Biochemist: The target is a DUF4440 domain-containing protein from Euryarchaeota, possibly just one domain of it: MTLPGTPGPLATVLLAHEKARARAWKEKNTRALDVLLAPDFVEINALGRFSKKEVLKTLLPSLTLHEFIISDPRMVVASPDAAVLIYQCIEDITLKGQRIFGTFHVAAHYAKRENKWVLLVWQITPVSC

The starting minibinder is: NSLFLDFASAGLSADEVEAIIKALFRFFKRRGDDDDDFAVIDPEEREVFEQLIALYNEAKRRQ

The predicted pose of the binder on its target:
């Protein structure tokens, strides 16, 4: 039995969404990502800024996510319909034939639209090496 | 800190460090509740990964 301190209901939901996002990336499941991402979704990463269309059609085919582990999740609640899940992660990826292991800071900006939580902005920054 | 020093003193190759990192990914994924493909780790566990990744990158740079 674990001690008290488990994430609250919303944090649990948003963590489940991040798990689903990572699984969709691992599986290159365009349909699963399409459901999770808002129509106006933006990703910001070391390669630049990408719209939902660019993520689905360009990033997803060119980058392979092998492993994704979350550490230290916390949530900042802006309103009943807007929250940011902030965490560190560890990734094992292949990009342009190069294997990369890295640690990163993530800010995942979620909004509740039409009674569903969708990802609006996903920003990832390398932890200094 | 003692883990990093132990592995660094062993002089492991990038391939050997990579194998350790992969085993650690498997360990934490299997430790998860009903989700074998996902894990959430604490800061001490994350530090182990950070140290191993630093060793991997150093070994890779020298190869």
């Amino acid at each position: 039995m674990t001690l008290p301190g488990t994430p609250g209901p919303l944090a649990t939901v948003l963590l489940a969404h991040e798990k689903a996002r990572a699984r969709a990336w691992k599986e290159k499941n365009t349909r699963a990502l399409d459901v999770l991402l808002a129509p106006d979704f933006v990703e910001i990463n070391a390669l630049g800024r990408f719209s939902k269309k660019e993520v689905l059609k360009t990033l997803l085919p060119s980058l392979t996510l092998h492993e994704f582990i979350i550490s230290d999740p916390r949530m900042v609640v802006a309103s009943p319909d807007a929250a940011v899940l902030i965490y560190q992660c560890i990734e094992d990826i292949t990009l342009k034939g190069q294997r990369i292991f890295g640690t990163f800071h993530v800010a995942a900006h979620y909004a509740k639209r039409e009674n569903k939580w969708v990802l609006l902005v996903w920003q990832i920054t390398p932890v200094s090496c | 800190n003692s883990l990093f020093l132990d592995f660094a003193s062993a002089g492991l190759s990038a391939d050997e460090v990579e194998a350790i990192i992969k085993a650690l990914f498997r360990f934490f994924k299997r430790r998860g509740d009903d989700d074998d493909d996902f894990a959430v780790i604490d800061p001490e566990e994350r530090e182990v990964f950070e140290q191993l990744i630093a060793l991997y990158n150093e070994a890779k740079r020298r190869q």

Where do they meet?

Structural biologist: Mainly along target strands carrying I69, I70, I90 and F101, beside a helix bearing K19, R23 and K26. The binder contributes its second and third helices and the loop between them. All structures and binding effects here are computed, with no experimental measurements behind them.

Biochemist: What does I21→L do? That second-helix residue rests on the target's F101.

Structural biologist: Predicted binding is improved, and the change is kept. Leucine still meets F101, so the contacts reveal little, though it generally suits helices better.

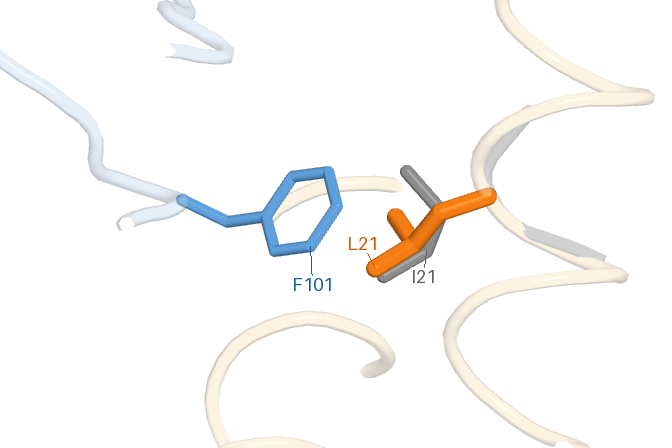
I21→L beside F101, with the old side chain gray, the new one orange and target residues blue. Dashes in these pictures mark polar contacts in a single prediction; some don't hold up in repeat predictions, and the text doesn't count them.

Biochemist: And I41→L? This loop isoleucine touches the target's I69 and S71, and its backbone hydrogen-bonds to I70 and S71.

Structural biologist: The variant underperforms badly in silico, with no reliable placement on the target. Isoleucine's branch next to the backbone may favor the extended shape those bonds need.

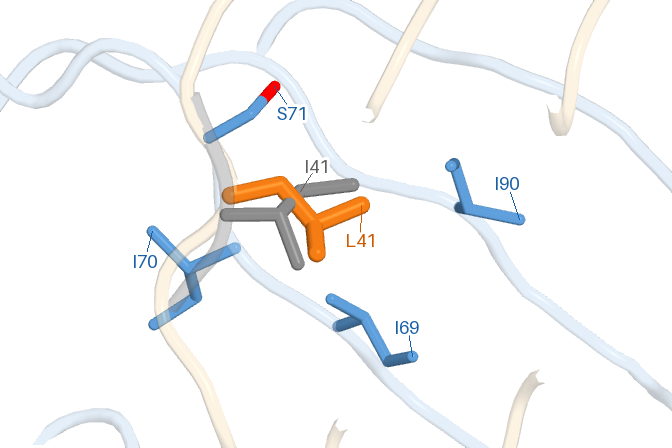
I41→L with the target's I69, I70, S71 and I90.

Biochemist: What about I41→Q, at the same spot?

Structural biologist: It is predicted to bind far more weakly, and its position is uncertain. Glutamine lacks that branch and would put a polar group near the target's hydrophobic I69.

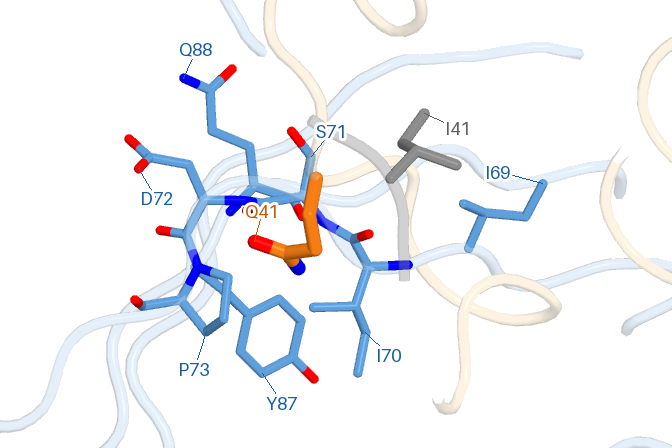
I41→Q overlaid on the earlier pose, near target residues including I69, I70 and S71.

Biochemist: Take K22→R + F38→V. The helix lysine sits near the target's like-charged R99, while the loop phenylalanine touches K19, F68 and I70.

Structural biologist: This pair outperforms the best design so far in silico, and both changes carry forward. Arginine remains near R99, valine keeps the same partners, and the binder's D36 gains a salt bridge to the target's K19. A smaller side chain may let the loop settle, but neither change can be credited alone.

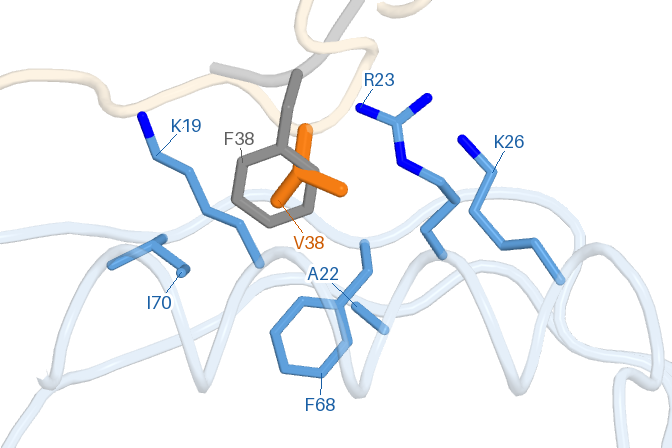
F38→V among target residues including K19, F68 and I70.

Biochemist: How does I41→V fare, shortening the side chain against the target's I69?

Structural biologist: Predicted binding is reduced, although the I69 contact and backbone bonds survive. Valine retains the branch but probably fills the space less well.

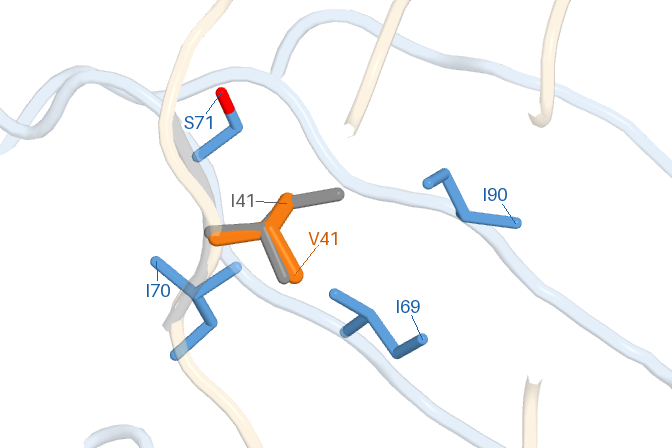
I41→V with the target's I69, I70, S71 and I90.

Biochemist: And E18→M + V40→L? The helix glutamate forms a salt bridge with the target's R99 and touches F101; the loop valine rests on I70.

Structural biologist: Predicted binding is sharply reduced, and no dependable pose emerges. Methionine cannot make the salt bridge, and leucine may fit the loop poorly. Either could be responsible.

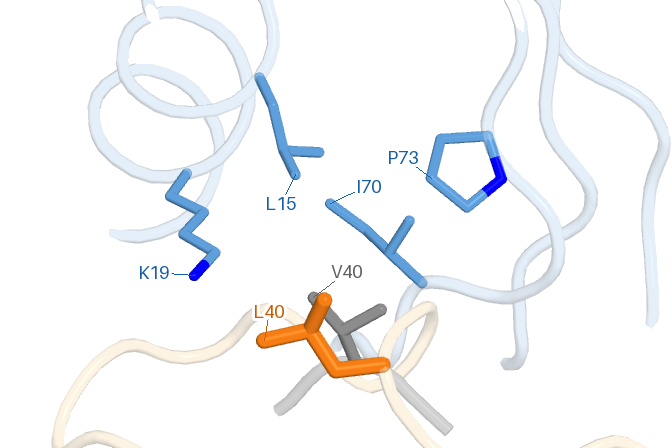
V40→L overlaid on the earlier pose, near the target's L15, K19, I70 and P73.

Biochemist: What of E18→D + F25→R? The glutamate again pairs with the target's R99, and the helix phenylalanine lies against E67, I69, I90, D92 and F101.

Structural biologist: The variant is predicted to bind much more weakly. Aspartate keeps the salt bridge but loses F101. Arginine pairs with the target's D92, yet gives up I90 and F101 and approaches the positive R99. Lost hydrophobic packing plausibly outweighs the new charge pair, though the changes are not separated.

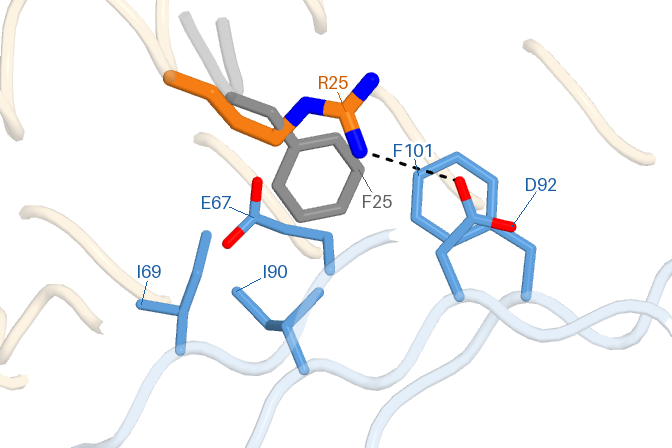
F25→R with the target's E67, I69, I90, D92 and F101.

Biochemist: In the third helix, Y56 touches the target's F101. What happens with Y56→L?

Structural biologist: Predicted binding is essentially unchanged, so tyrosine stays. Leucine also reaches F101, suggesting an aromatic ring is optional here. The salt bridge from the binder's E18 to R99 disappears without an evident net cost.

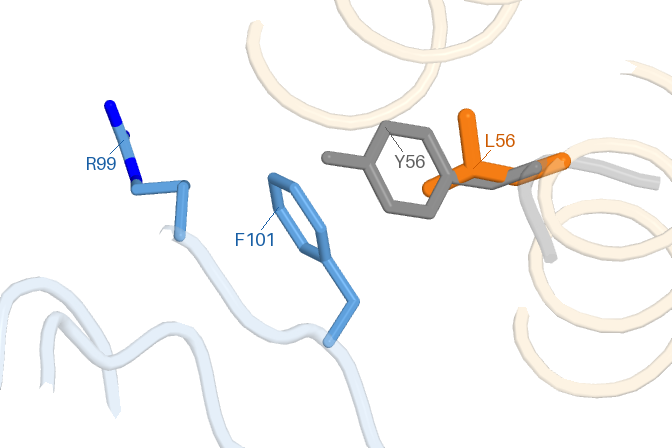
Y56→L beside the target's R99 and F101.

Biochemist: And D34→E + K60→T? The loop aspartate only grazes the target's K19, and the third-helix lysine makes no lasting contact.

Structural biologist: The variant underperforms in silico. Neither new residue holds a contact. Elsewhere, the binder's Y56 gains a hydrogen bond to R99, but its E18 loses F101 and its F25 loses I90 and D92. The effect seems indirect, and its source is unclear.

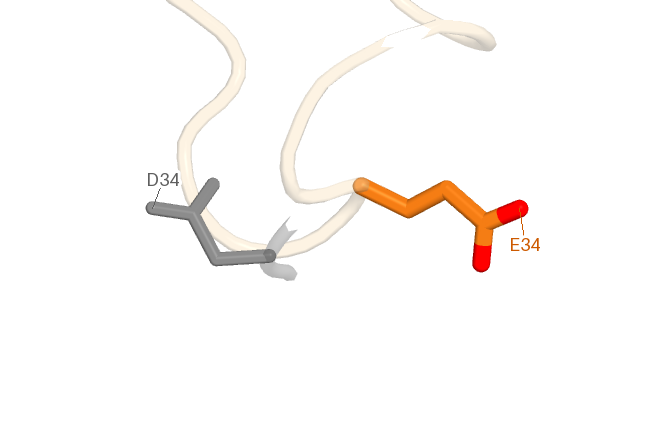
D34→E, with the old binder overlaid on the new pose and no target residue close enough to draw.

Biochemist: Suppose V40→E replaces the valine against the target's I70?

Structural biologist: Predicted binding is greatly reduced, leaving no trustworthy pose. A carboxylate probably suits that hydrophobic neighbor poorly, and glutamate, like leucine, lacks valine's compact shape.

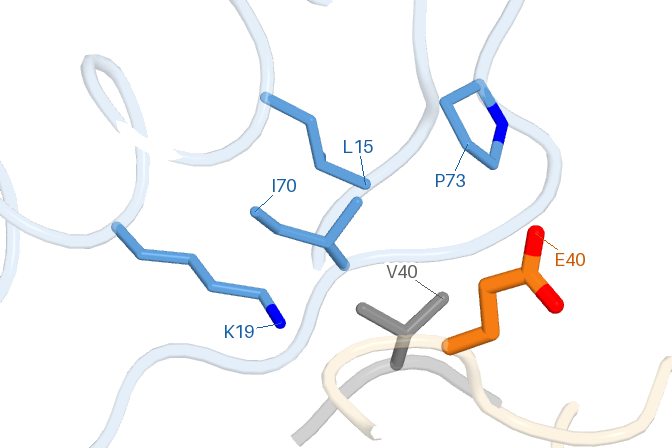
V40→E overlaid on the earlier pose, near the target's L15, K19, I70 and P73.

Biochemist: How about V38→I + Y56→H? The valine touches the target's K19, F68 and I70, and the tyrosine F101.

Structural biologist: Predicted binding is about the same, and neither is adopted. Isoleucine adds the target's A22 and histidine keeps F101, while the binder's D37 loses its backbone hydrogen bond to K26. Both positions seem to have some latitude, unless opposing effects cancel.

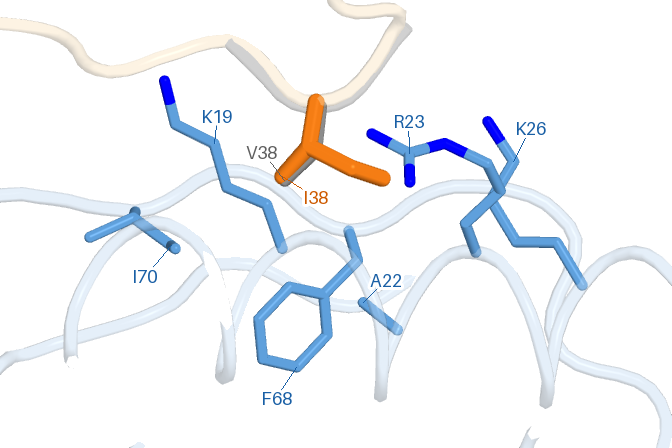
V38→I among target residues including K19, A22, F68 and I70.

Biochemist: Consider F49→H + I53→G in the third helix. The phenylalanine covers the target's I69 and I90, the isoleucine F101 and G102.

Structural biologist: In silico it underperforms by a wide margin, with no credible docking arrangement. Histidine is more polar, while glycine removes a side chain and tends to destabilize helices. Together they probably dismantle a hydrophobic face, though their shares are unknown.

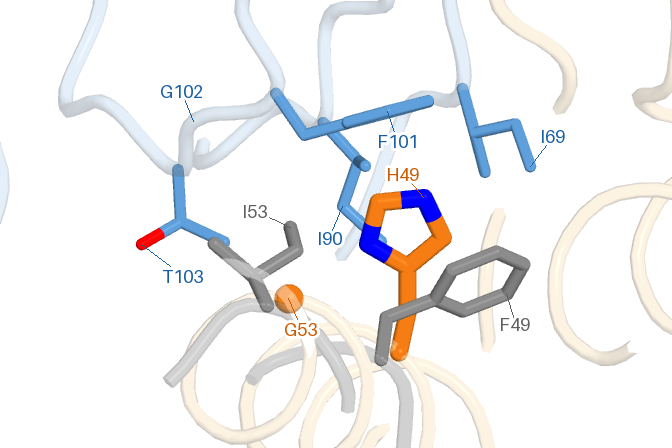
F49→H + I53→G overlaid on the earlier pose, near the target's I69, I90, F101, G102 and T103.

Biochemist: And D35→W? By now that loop aspartate just brushes the target's R23.

Structural biologist: It is predicted to bind far more weakly, and cannot be placed with confidence. So faint a contact does not explain that. Perhaps the bulky ring disturbs the loop, or its negative charge matters near the target's basic helix.

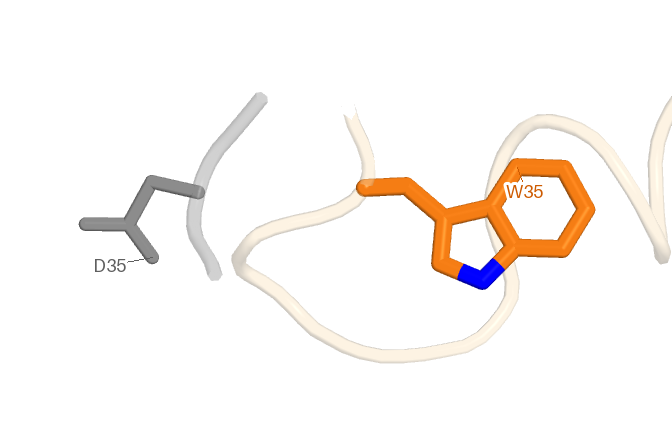
D35→W overlaid on the earlier pose, with no target residue close enough to draw.

Biochemist: What does I41→F do where isoleucine meets the target's I69 and bonds through its backbone to I70 and S71?

Structural biologist: Predicted binding is heavily reduced. The I69 contact and I70 bond remain, but the S71 bond goes. The binder's F49 also loses I69 and its D36 stops packing against K19, while its V38 gains A22 and R23. The ring probably shifts its neighbors. All the replacements here suggest that both isoleucine's size and its branching matter.

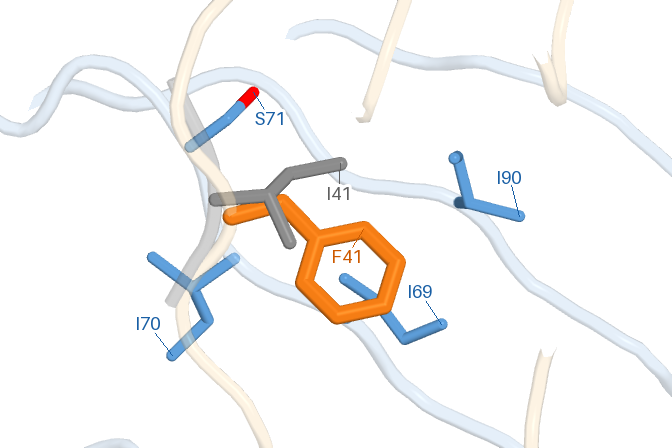
I41→F with the target's I69, I70, S71 and I90.

Biochemist: And D36→E, where the loop aspartate touches the target's K19 and forms a salt bridge with it?

Structural biologist: Predicted binding holds roughly level, so aspartate remains. Glutamate keeps both interactions, and the binder's D37 now leans on K26. The flexible lysine can presumably accommodate either length.

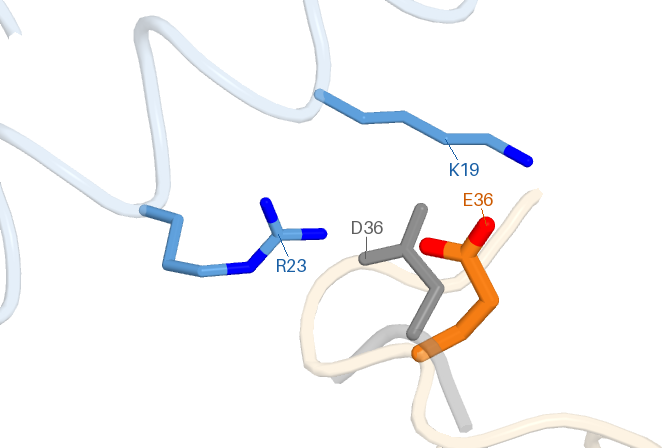
D36→E beside the target's K19 and R23.

Biochemist: What about A39→P? This loop alanine touches the target's I69 and shares a backbone hydrogen bond with I70.

Structural biologist: The variant is predicted to bind more tightly, and proline is kept. Both interactions persist; proline has no amide hydrogen, but its carbonyl can still accept a bond. The binder's V38 gains a backbone hydrogen bond to K19 and contact with A22, and its D37 rests on K26, though its D36 packs less against K19. Proline may stiffen the loop in a suitable shape.

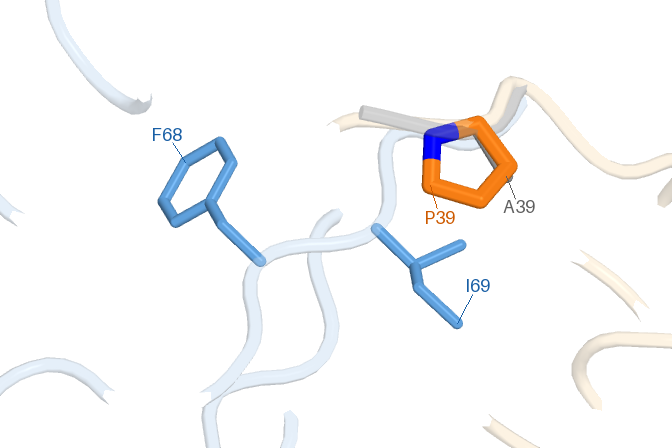
A39→P beside the target's F68 and I69.

Biochemist: Which design comes out best overall?

Structural biologist: The one carrying I21→L + K22→R + F38→V + A39→P. It far outperforms the start in silico, with a confidently modelled interface: NSLFLDFASAGLSADEVEAILRALFRFFKRRGDDDDDVPVIDPEEREVFEQLIALYNEAKRRQ

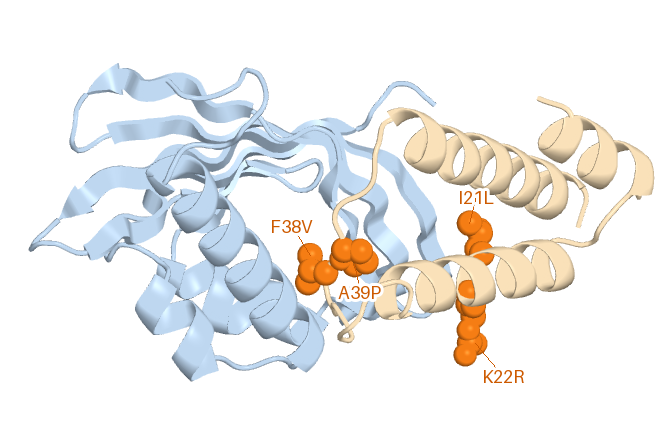
The final complex, target pale blue and binder pale orange, with side chains that differ from the start as orange spheres.

Biochemist: So what does this target want from a binder?

Structural biologist: The predictions favor a loop whose backbone pairs with the target's I70 and S71, with proline at binder position 39, valine at 40, isoleucine at 41, and valine or isoleucine at 38. They also favor hydrophobic cover for the target's I69, I90 and F101, supplied by the binder's L21, F25, F49 and I53, with more freedom at 56.

Around that core, the model pairs the binder's E18, K29, D36 and D37 with the target's R99, E67, K19 and K26 respectively, and either acid serves at 36. The binder's R46 hydrogen-bonds to S71 and Q88, though no variant tests it.

The predictions argue against reshaping position 41, charge at 40 and tryptophan at 35. On the weaker evidence of paired changes, they also disfavor trading the hydrophobic side chains at 25, 49 and 53 for polar residues or glycine.